The target is a DUF1353 domain-containing protein from bacteria, and the sequence shown may be only one domain of it: MGFIRYRSDYKYQLAEGYEISTLIRPGVDINTDYINLDVAGKLLVKKSYAWDGPSGLVKDTQKNMRASLVHDALYQLMRNKHLSARTWRKAADIQFMELCKQDGVSNRTANLWYRGLRRYGKPAASPENKKKVARAPPVDE
The starting binder is an antibody Fv of two chains, the heavy chain (HC, its VH) and the light chain (LC, its VL): VH: EVKLEESGGGLVQPGGSMKLSCVASGFTSSLYFMNWVRQSPEKGLEWVAEITIPLKGDVTYYAESVKGRFTISSDKSKRSVYLQMNNLRAEDTGIYFCSLITPSGDYWGQGTLVTVSS VL: QAVVTQESALTTSPGETVTLTCRSSTGAITNNDLVNWVQEKPDHLFTGLIGGLTNRNPGVPARFSGSLIGDKAALTITGAQTDDEAIYFCALADDDSWVFGGGTKLTVL

Structure prediction before any mutation:
């Protein structure tokens, strides 16, 4: 095969698997290539998972990177239709805010970032916002 | 020092149009919110519109009383926010303030008077 | 949609501690709510005091503090001064909007 297929525009890649209990309660266990979420809300984000941090909302900081990882993983499950955005997007946004507070973000700042997610995040959770697969080199240009 | 300055208010007839401007300086943030709030004797303080300005893009929201008539917009390079007001009504009369909400603080301008009267 | 309720008027004296409250009709105010306090002085001079329930704006005197008291947001002035005589508004974020209370006129005699 004389070409590769890839997705671009990710800033970060997870170096080790990460597991956390979340506010999300799916109706069935969800297992994907990089993300597992069980019915009790235990999220596993696997090594090599790629995401952009809180990019598009706020600048990346040490205090929001863990929250942004969890949030992006939950949103990817929504983009890929494993998790209902109508039912769970608000809980994912609350999860982001609470993790930010745990990691040292002030109440004002965390609540403002949450407000940003409520207003900005609906398109980001949509299946239509899934990054497109590109080919290099291009076919028949 | 954070500074906000509104301009563009004045007298306008019912059904007319007007554009307000707000220039904000002296702050740094990747996410901030600009709001228009109006004050009248009849209604006190009433929120009008918000523009959410994340690192990329923006999102707008409106009070029900102004939806379809008012448009909030921004020019991030000028740190400016605008309120285009169309089909103005007598009940839109009031002092219009821009308000900047950032992680570091909440700031208000001096206000600009809008009078809708025939 | 919320109705935000504040005391219409309060009177205090210089040096006294006074607490203004802000209540939402839709339920208890919590740390997950965005609540701002704003001071209005004569000729429509608005100064942001407190945001996110507790976070004092830069330059606001330490005698102003924000807190959660039960199911209400509270603004406390410890050692009130005569120039604290003003109207104090709270604003609560409500889904896609902000809702302002009617304001509390504080008199310092």
């Amino acid at each position: 095969m004389g070409f590769i297929r890839y997705r671009s525009d990710y800033k970060y890649q997870l170096a080790e698997g990460y597991e956390i209990s979340t506010l999300i309660r799916p109706g069935v266990d969800i297992n994907t290539d990089y993300i597992n979420l069980d019915v009790a809300g235990k999220l596993l984000v696997k090594k090599s998972y790629a995401w952009d941090g809180p990019s598009g909302l706020v600048k990346d900081t040490q205090k929001n990177m863990r929250a942004s990882l969890v949030h992006d993983a939950l949103y990817q499950l929504m983009r890929n239709k494993h998790l209902s955005a109508r039912t769970w997007r608000k809980a994912a946004d609350i999860q982001f805010m609470e993790l930010c507070k745990q990691d040292g973000v002030s109440n004002r700042t965390a609540n403002l970032w949450y407000r940003g997610l409520r207003r900005y995040g609906k398109p980001a959770a949509s299946p239509e916002n899934k990054k497109k697969v590109a080919r290099a080199p291009p076919v028949d240009e | 020092e954070v500074k906000l300055e509104e301009s563009g208010g004045g007298l306008v007839q019912p059904g007319g149009s007007m554009k307000l401007s707000c220039v904000a300086s002296g702050f740094t943030s990747s996410l901030y919110f600009m709001n228009w709030v109006r004050q009248s004797p009849e209604k006190g303080l009433e929120w009008v519109a918000e523009i959410t300005i994340p690192l990329k893009g923006d999102v707008t929201y409106y009070a029900e009383s102004v939806k379809g008539r008012f448009t909030i917009s921004s020019d991030k390079s000028k740190r400016s926010v605008y309120l285009q007001m169309n089909n103005l009504r007598a009940e839109d009369t009031g002092i219009y303030f821009c308000s900047l909400i950032t992680p570091s603080g909440d700031y208000w301008g001096q206000g600009t008077l809008v009078t809708v009267s025939s | 949609q919320a109705v935000v309720t504040q005391e219409s008027a309060l009177t205090t004296s210089p040096g006294e501690t006074v607490t203004l409250t802000c209540r939402s009709s839709t339920g208890a105010i919590t740390n997950n709510d965005l609540v701002n306090w704003v001071q209005e002085k004569p000729d429509h001079l608005f100064t942001g005091l407190i945001g996110g329930l507790t976070n004092r704006n830069p330059g606001v005197p330490a005698r102003f503090s924000g807190s959660l008291i039960g199911d209400k947001a509270a603004l406390t002035i410890t050692g009130a001064q005569t120039d604290d005589e003003a109207i104090y508004f709270c604003a609560l974020a409500d889904d896609d909007s902000w809702v302002f209370g009617g304001g509390t006129k504080l008199t310092v005699l």

Residues were numbered sequentially along each chain as shown. No laboratory measurement entered this account; the structures and the binding outcomes were all computed.

The binder sat on two pieces of the target: a loop, Gly56 to Lys59, and a helical surface running from Ile94 to Tyr120. The helical surface was rich in arginine (Arg108, Arg115, Arg118 and Arg119), with nonpolar patches at Ile94, Met97, Leu112 and Trp113. In the starting model the HC covered the loop. HC Ser30 and Leu31 lay against Val58, HC Leu55 and Lys56 paired backbone to backbone with Gly56, and HC Pro54 touched Leu57 and Tyr120. HC Glu50 formed salt bridges with Arg115 and Arg119, and HC Asp106 formed one with Arg108. The LC covered more of the helices: LC Asn32 reached Met97 and Lys101, LC Asn55 and Asn57 bonded to Arg108, and LC Trp98 lay on Arg115. Each variant below carried one mutation and was compared with the running best, which at first was this starting design.

The first variant carried N31T in the LC, in CDR-L1. Compared with the running best, it was predicted to preserve affinity for the target, so it was not carried forward. LC Asn31 had used its backbone to hydrogen-bond with target Lys101 and Asn111; Thr31 did the same with Lys101 and Asn107. Because these bonds came from the backbone, the change of side chain probably mattered little.

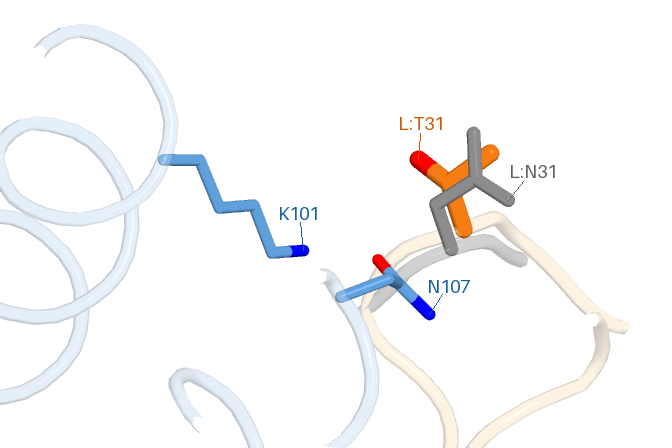
LC N31T beside target residues Lys101 and Asn107, with the old side chain in gray, the new one in orange and the target in blue. Here and below, any dashes link polar atoms that lie close in one sampled model; the text goes by what most predictions agree on, which may be fewer bonds.

The next variant was N32Y, one position along in the same LC loop. Introducing it increased the binder's predicted affinity for the target, and it became part of the running best. LC Asn32 had touched Met97 and hydrogen-bonded to Lys101. Tyr32 gave up that bond and lay against Ile94 and Met97 instead. A large aromatic ring plausibly suits this nonpolar patch better than a small polar amide, even though a few contacts elsewhere were lost.

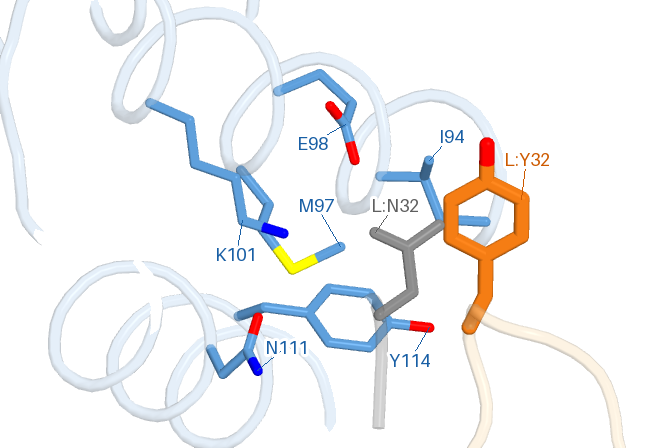
LC N32Y among target residues Ile94, Met97, Glu98, Lys101, Asn111 and Tyr114.

G52T, in CDR-L2 of the LC, followed. The predicted binding call against the target was no change, and the mutation was set aside. LC Gly52 had offered a backbone hydrogen bond to Asn111; Thr52 replaced it with side-chain contact to Asn111 and Leu112. Meanwhile the hydrogen bond from LC Asn57 to Arg108 disappeared. Gains and losses may simply have offset one another.

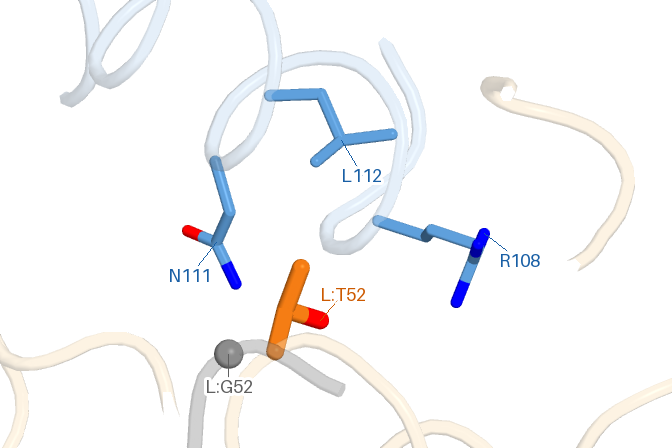
LC G52T beside target residues Arg108, Asn111 and Leu112.

Attention then moved to the HC and S30G, in CDR-H1 opposite the target's loop. This yielded a binder predicted to grip the target just as firmly as the running best, which stayed as it was. In the current model HC Ser30 made only light contact with Leu57, Val58 and Lys59, and Gly30 made no lasting contact at all. With so little side-chain contact to lose, a neutral result is unsurprising.

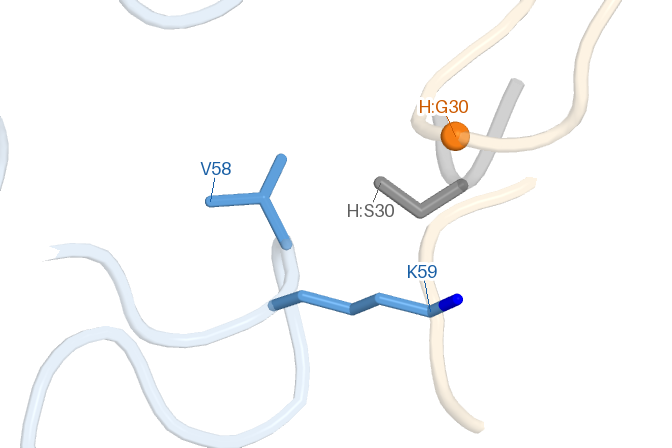
HC S30G beside target residues Val58 and Lys59.

The same position was tested again with S30D: a better binder, according to the prediction, and the mutation was kept. Where HC Ser30 had touched the loop only lightly, the side chain of Asp30 settled against Val58 and Lys59 and hydrogen-bonded to the backbone of Lys59. An acidic group beside a lysine is also likely to be favorable in charge.

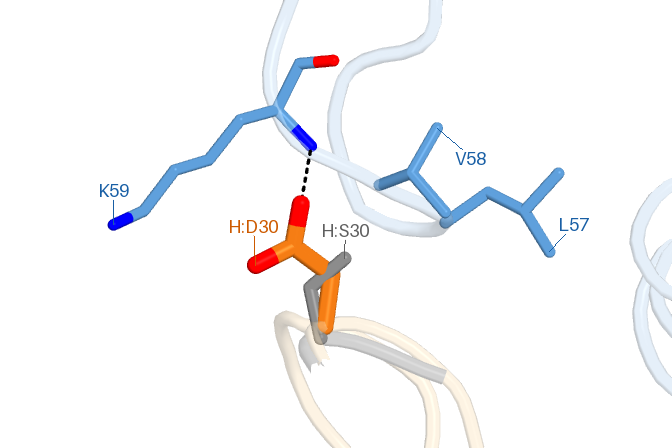
HC S30D beside target residues Leu57, Val58 and Lys59.

P54D placed another acid in the HC, this time in CDR-H2. The variant was predicted to underperform the running best and was dropped. HC Pro54 had lain against Leu57 and Tyr120. Asp54 kept both contacts and even added a hydrogen bond to Tyr120, yet HC Leu55 lost its backbone pairing with Gly56, and HC Phe33 and Thr52 each lost a contact. One possible reason is that a charged group fits poorly against nonpolar Leu57.

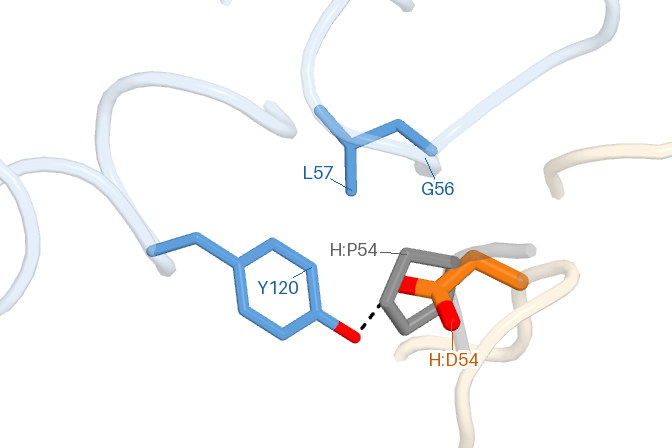
HC P54D beside target residues Gly56, Leu57 and Tyr120.

A93W put the largest natural side chain into CDR-L3 of the LC. Compared with the running best, it was predicted to reduce affinity for the target, and it was not kept. LC Ala93 had only brushed Arg115 and Arg119, whereas Trp93 lay broadly over Arg115, Arg118 and Arg119. In exchange, LC Asp94 and Ser97 lost backbone hydrogen bonds to Arg119, with only LC Asp96 gaining one. The added bulk may have disturbed the loop.

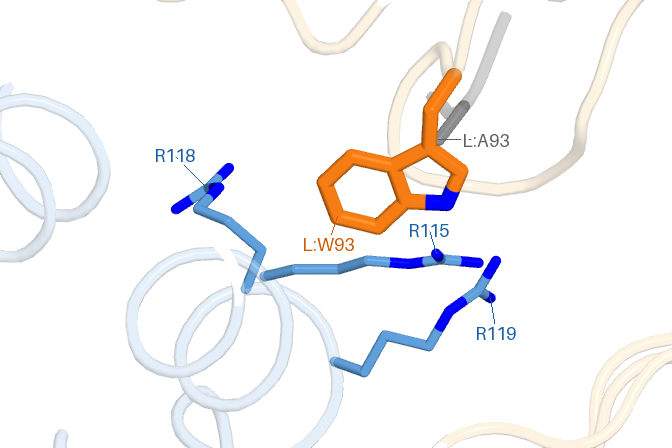
LC A93W beside target residues Arg115, Arg118 and Arg119.

P103S changed CDR-H3 of the HC. Introducing it increased the binder's predicted affinity for the target, and it joined the running best. HC Pro103 had made a backbone hydrogen bond to Arg108 and touched Leu112; Ser103 kept only light contact with Arg108, Thr109 and Leu112. Elsewhere, HC Leu31 gained contact with Leu112, and LC Leu34 and Gly52 gained contacts with Asn111. The local contacts do not explain the improvement, and the distant ones only hint at a better overall fit.

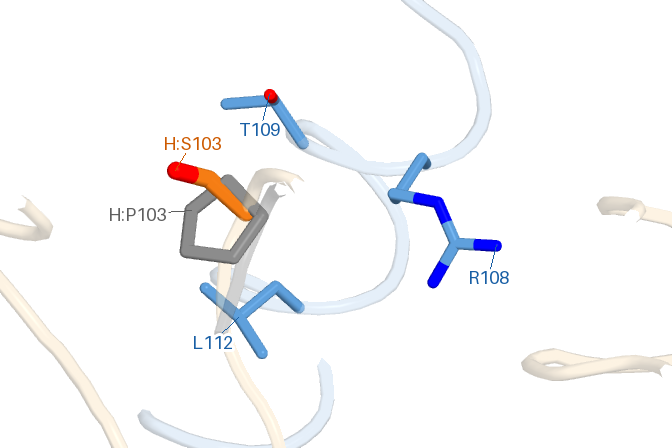
HC P103S beside target residues Arg108, Thr109 and Leu112.

Two residues further along CDR-H3 came G105P. The predicted binding call for this variant was a loss, and a large one, so the running best stood. Both HC Gly105 and Pro105 touched Arg108 only lightly, but the neighboring HC Asp106 lost its salt bridge with Arg108, and HC Asp30 lost its bond to the backbone of Lys59. Proline is far more rigid than glycine, which may have kept the loop from its former shape.

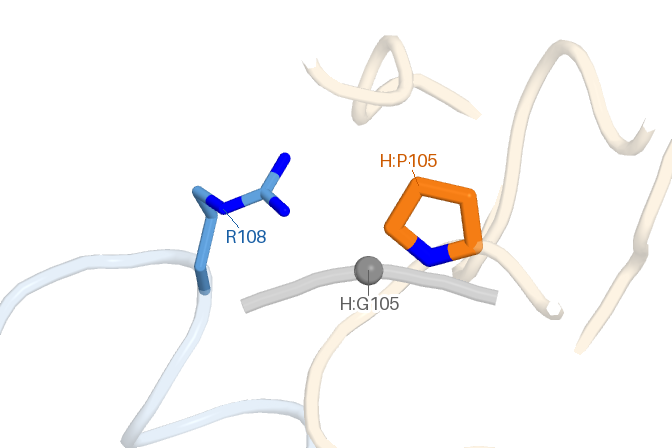
HC G105P beside target residue Arg108, with the old binder laid onto the new pose.

G105R tested the same glycine with a long, positively charged side chain. It yielded a binder predicted to grip the target far less firmly than the running best, and it was discarded. Arg105 and HC Ser103 gained backbone hydrogen bonds to Arg108, while LC Asn55 and Arg56 lost theirs. These exchanges do not account for so large a drop; bulk, and positive charge close to Arg108, may have contributed.

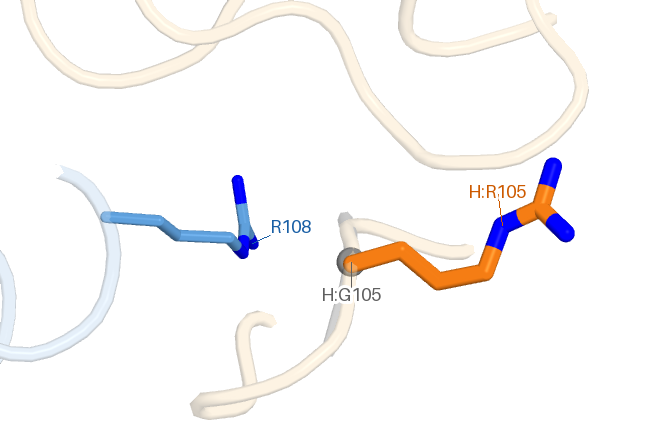
HC G105R beside target residue Arg108.

Back in CDR-L3 of the LC, the next variant was W98D: no change in binding was predicted, and the running best was left alone. LC Trp98 had lain against Arg115, and Asp98 formed salt bridges with Arg115 and Arg119 instead. An aromatic ring and an acid can both pair favorably with arginine, so one kind of contact may have stood in for the other.

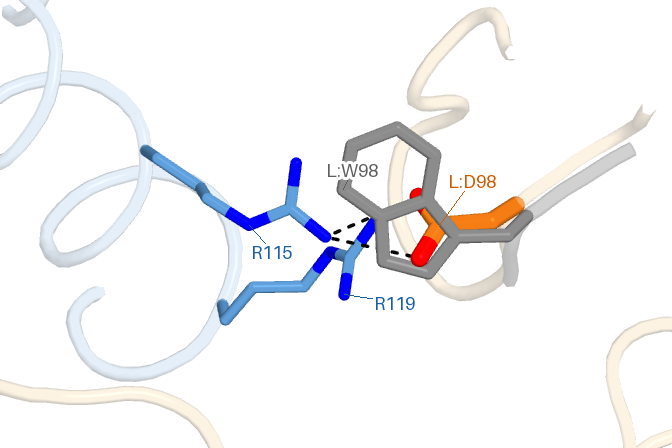
LC W98D beside target residues Arg115 and Arg119.

D95G removed an acid from the same loop. The variant was predicted to underperform the running best and went no further. LC Asp95 had formed a salt bridge with Arg118 and a backbone hydrogen bond to Arg119. Gly95 kept the backbone bond but had no side chain to make the salt bridge, whose loss is a likely reason for the weaker result.

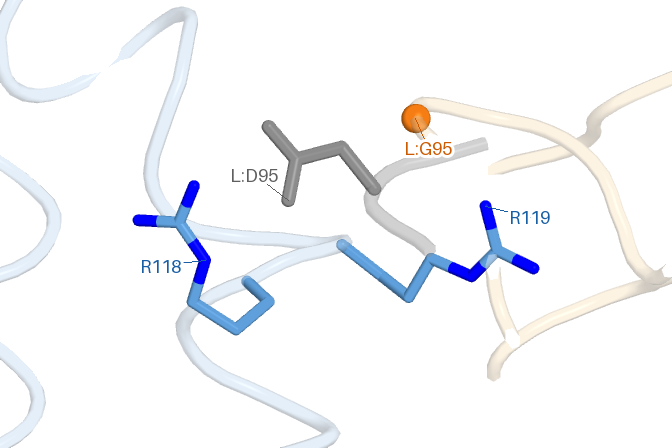
LC D95G beside target residues Arg118 and Arg119.

L55I made a modest change in CDR-H2 of the HC. Compared with the running best, it was predicted to preserve affinity for the target, and it was not adopted. Ile55 retained the backbone pairing of HC Leu55 with Gly56 and Leu57 and still touched Val58, with Gly56 in place of Lys59. The two side chains are similar in size and equally nonpolar, which fits the neutral result.

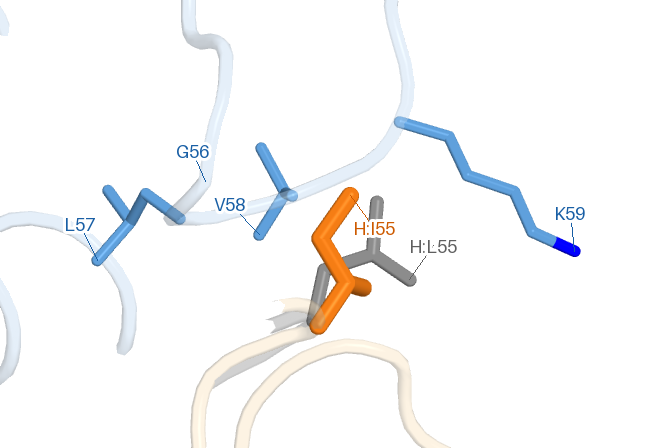
HC L55I beside target residues Gly56, Leu57, Val58 and Lys59.

L55S tried a small polar side chain at the same place. Introducing it decreased the binder's predicted affinity for the target, and it was rejected. Ser55 kept only slight contact with Gly56. The backbone pairing of residue 55 was gone, as were that of HC Lys56 with Gly56 and the bond from HC Asp30 to Lys59. Serine probably offers too little nonpolar surface for this loop.

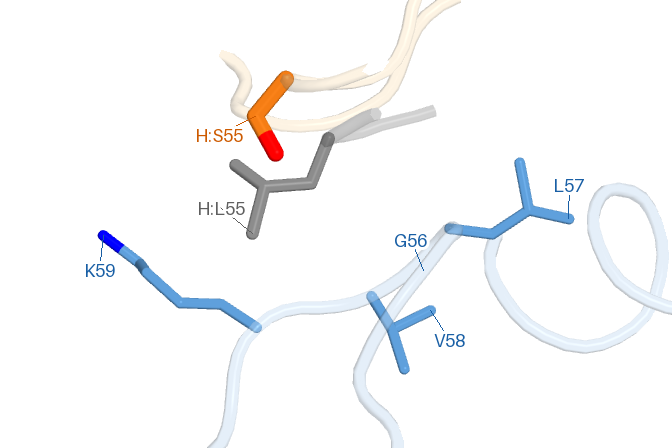
HC L55S beside target residues Gly56, Leu57, Val58 and Lys59.

K56R, next door in the HC, exchanged one positive side chain for another. The predicted binding call was no change, and Lys56 stayed. Arg56 kept the backbone pairing with Gly56 and the backbone hydrogen bond to Tyr120, losing only side-chain contact with Gly56. Since the main bonds came from the backbone and the charge was the same, little was likely to change.

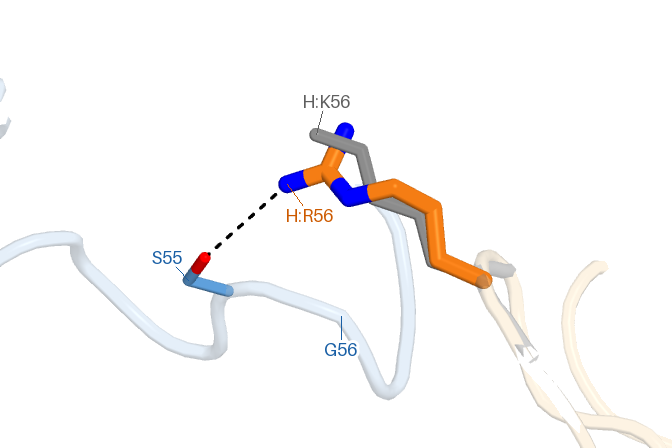
HC K56R beside target residues Ser55 and Gly56.

The overall best design therefore combined N32Y in the LC with S30D and P103S in the HC, and it was predicted to bind far better than the starting design: VH: EVKLEESGGGLVQPGGSMKLSCVASGFTSDLYFMNWVRQSPEKGLEWVAEITIPLKGDVTYYAESVKGRFTISSDKSKRSVYLQMNNLRAEDTGIYFCSLITSSGDYWGQGTLVTVSS VL: QAVVTQESALTTSPGETVTLTCRSSTGAITNYDLVNWVQEKPDHLFTGLIGGLTNRNPGVPARFSGSLIGDKAALTITGAQTDDEAIYFCALADDDSWVFGGGTKLTVL

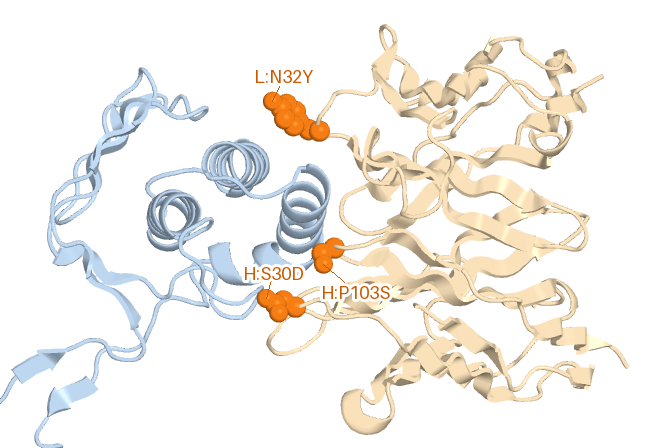
The whole final complex, with the target in pale blue, the binder in pale orange and the side chains that differ from the start as orange spheres.

Taken together, the predictions favor a binder that meets this target's two surfaces in different ways. Against the loop from Gly56 to Lys59, HC position 55 wants a nonpolar side chain, leucine or isoleucine, and not serine. HC position 30 does better with aspartate than with serine or glycine, while HC position 54 favors proline over aspartate, so an acid helps only in the right place. Against the helices, LC position 32 favors a tyrosine over Ile94 and Met97. The arginines call for acids: LC Asp95 is worth keeping for Arg118, and HC Glu50 and Asp106 face Arg119 and Arg108, although neither of those two was itself varied. LC position 98 accepts tryptophan or aspartate. LC position 93 is best left small, and HC position 105 best left as glycine, since both replacements tried at position 105 were predicted to be very costly. Serine is preferred to proline at HC position 103, for reasons the contacts leave open. LC positions 31 and 52 and HC position 56 tolerated the single change tried at each, so they offer freedom rather than an obvious route to improvement.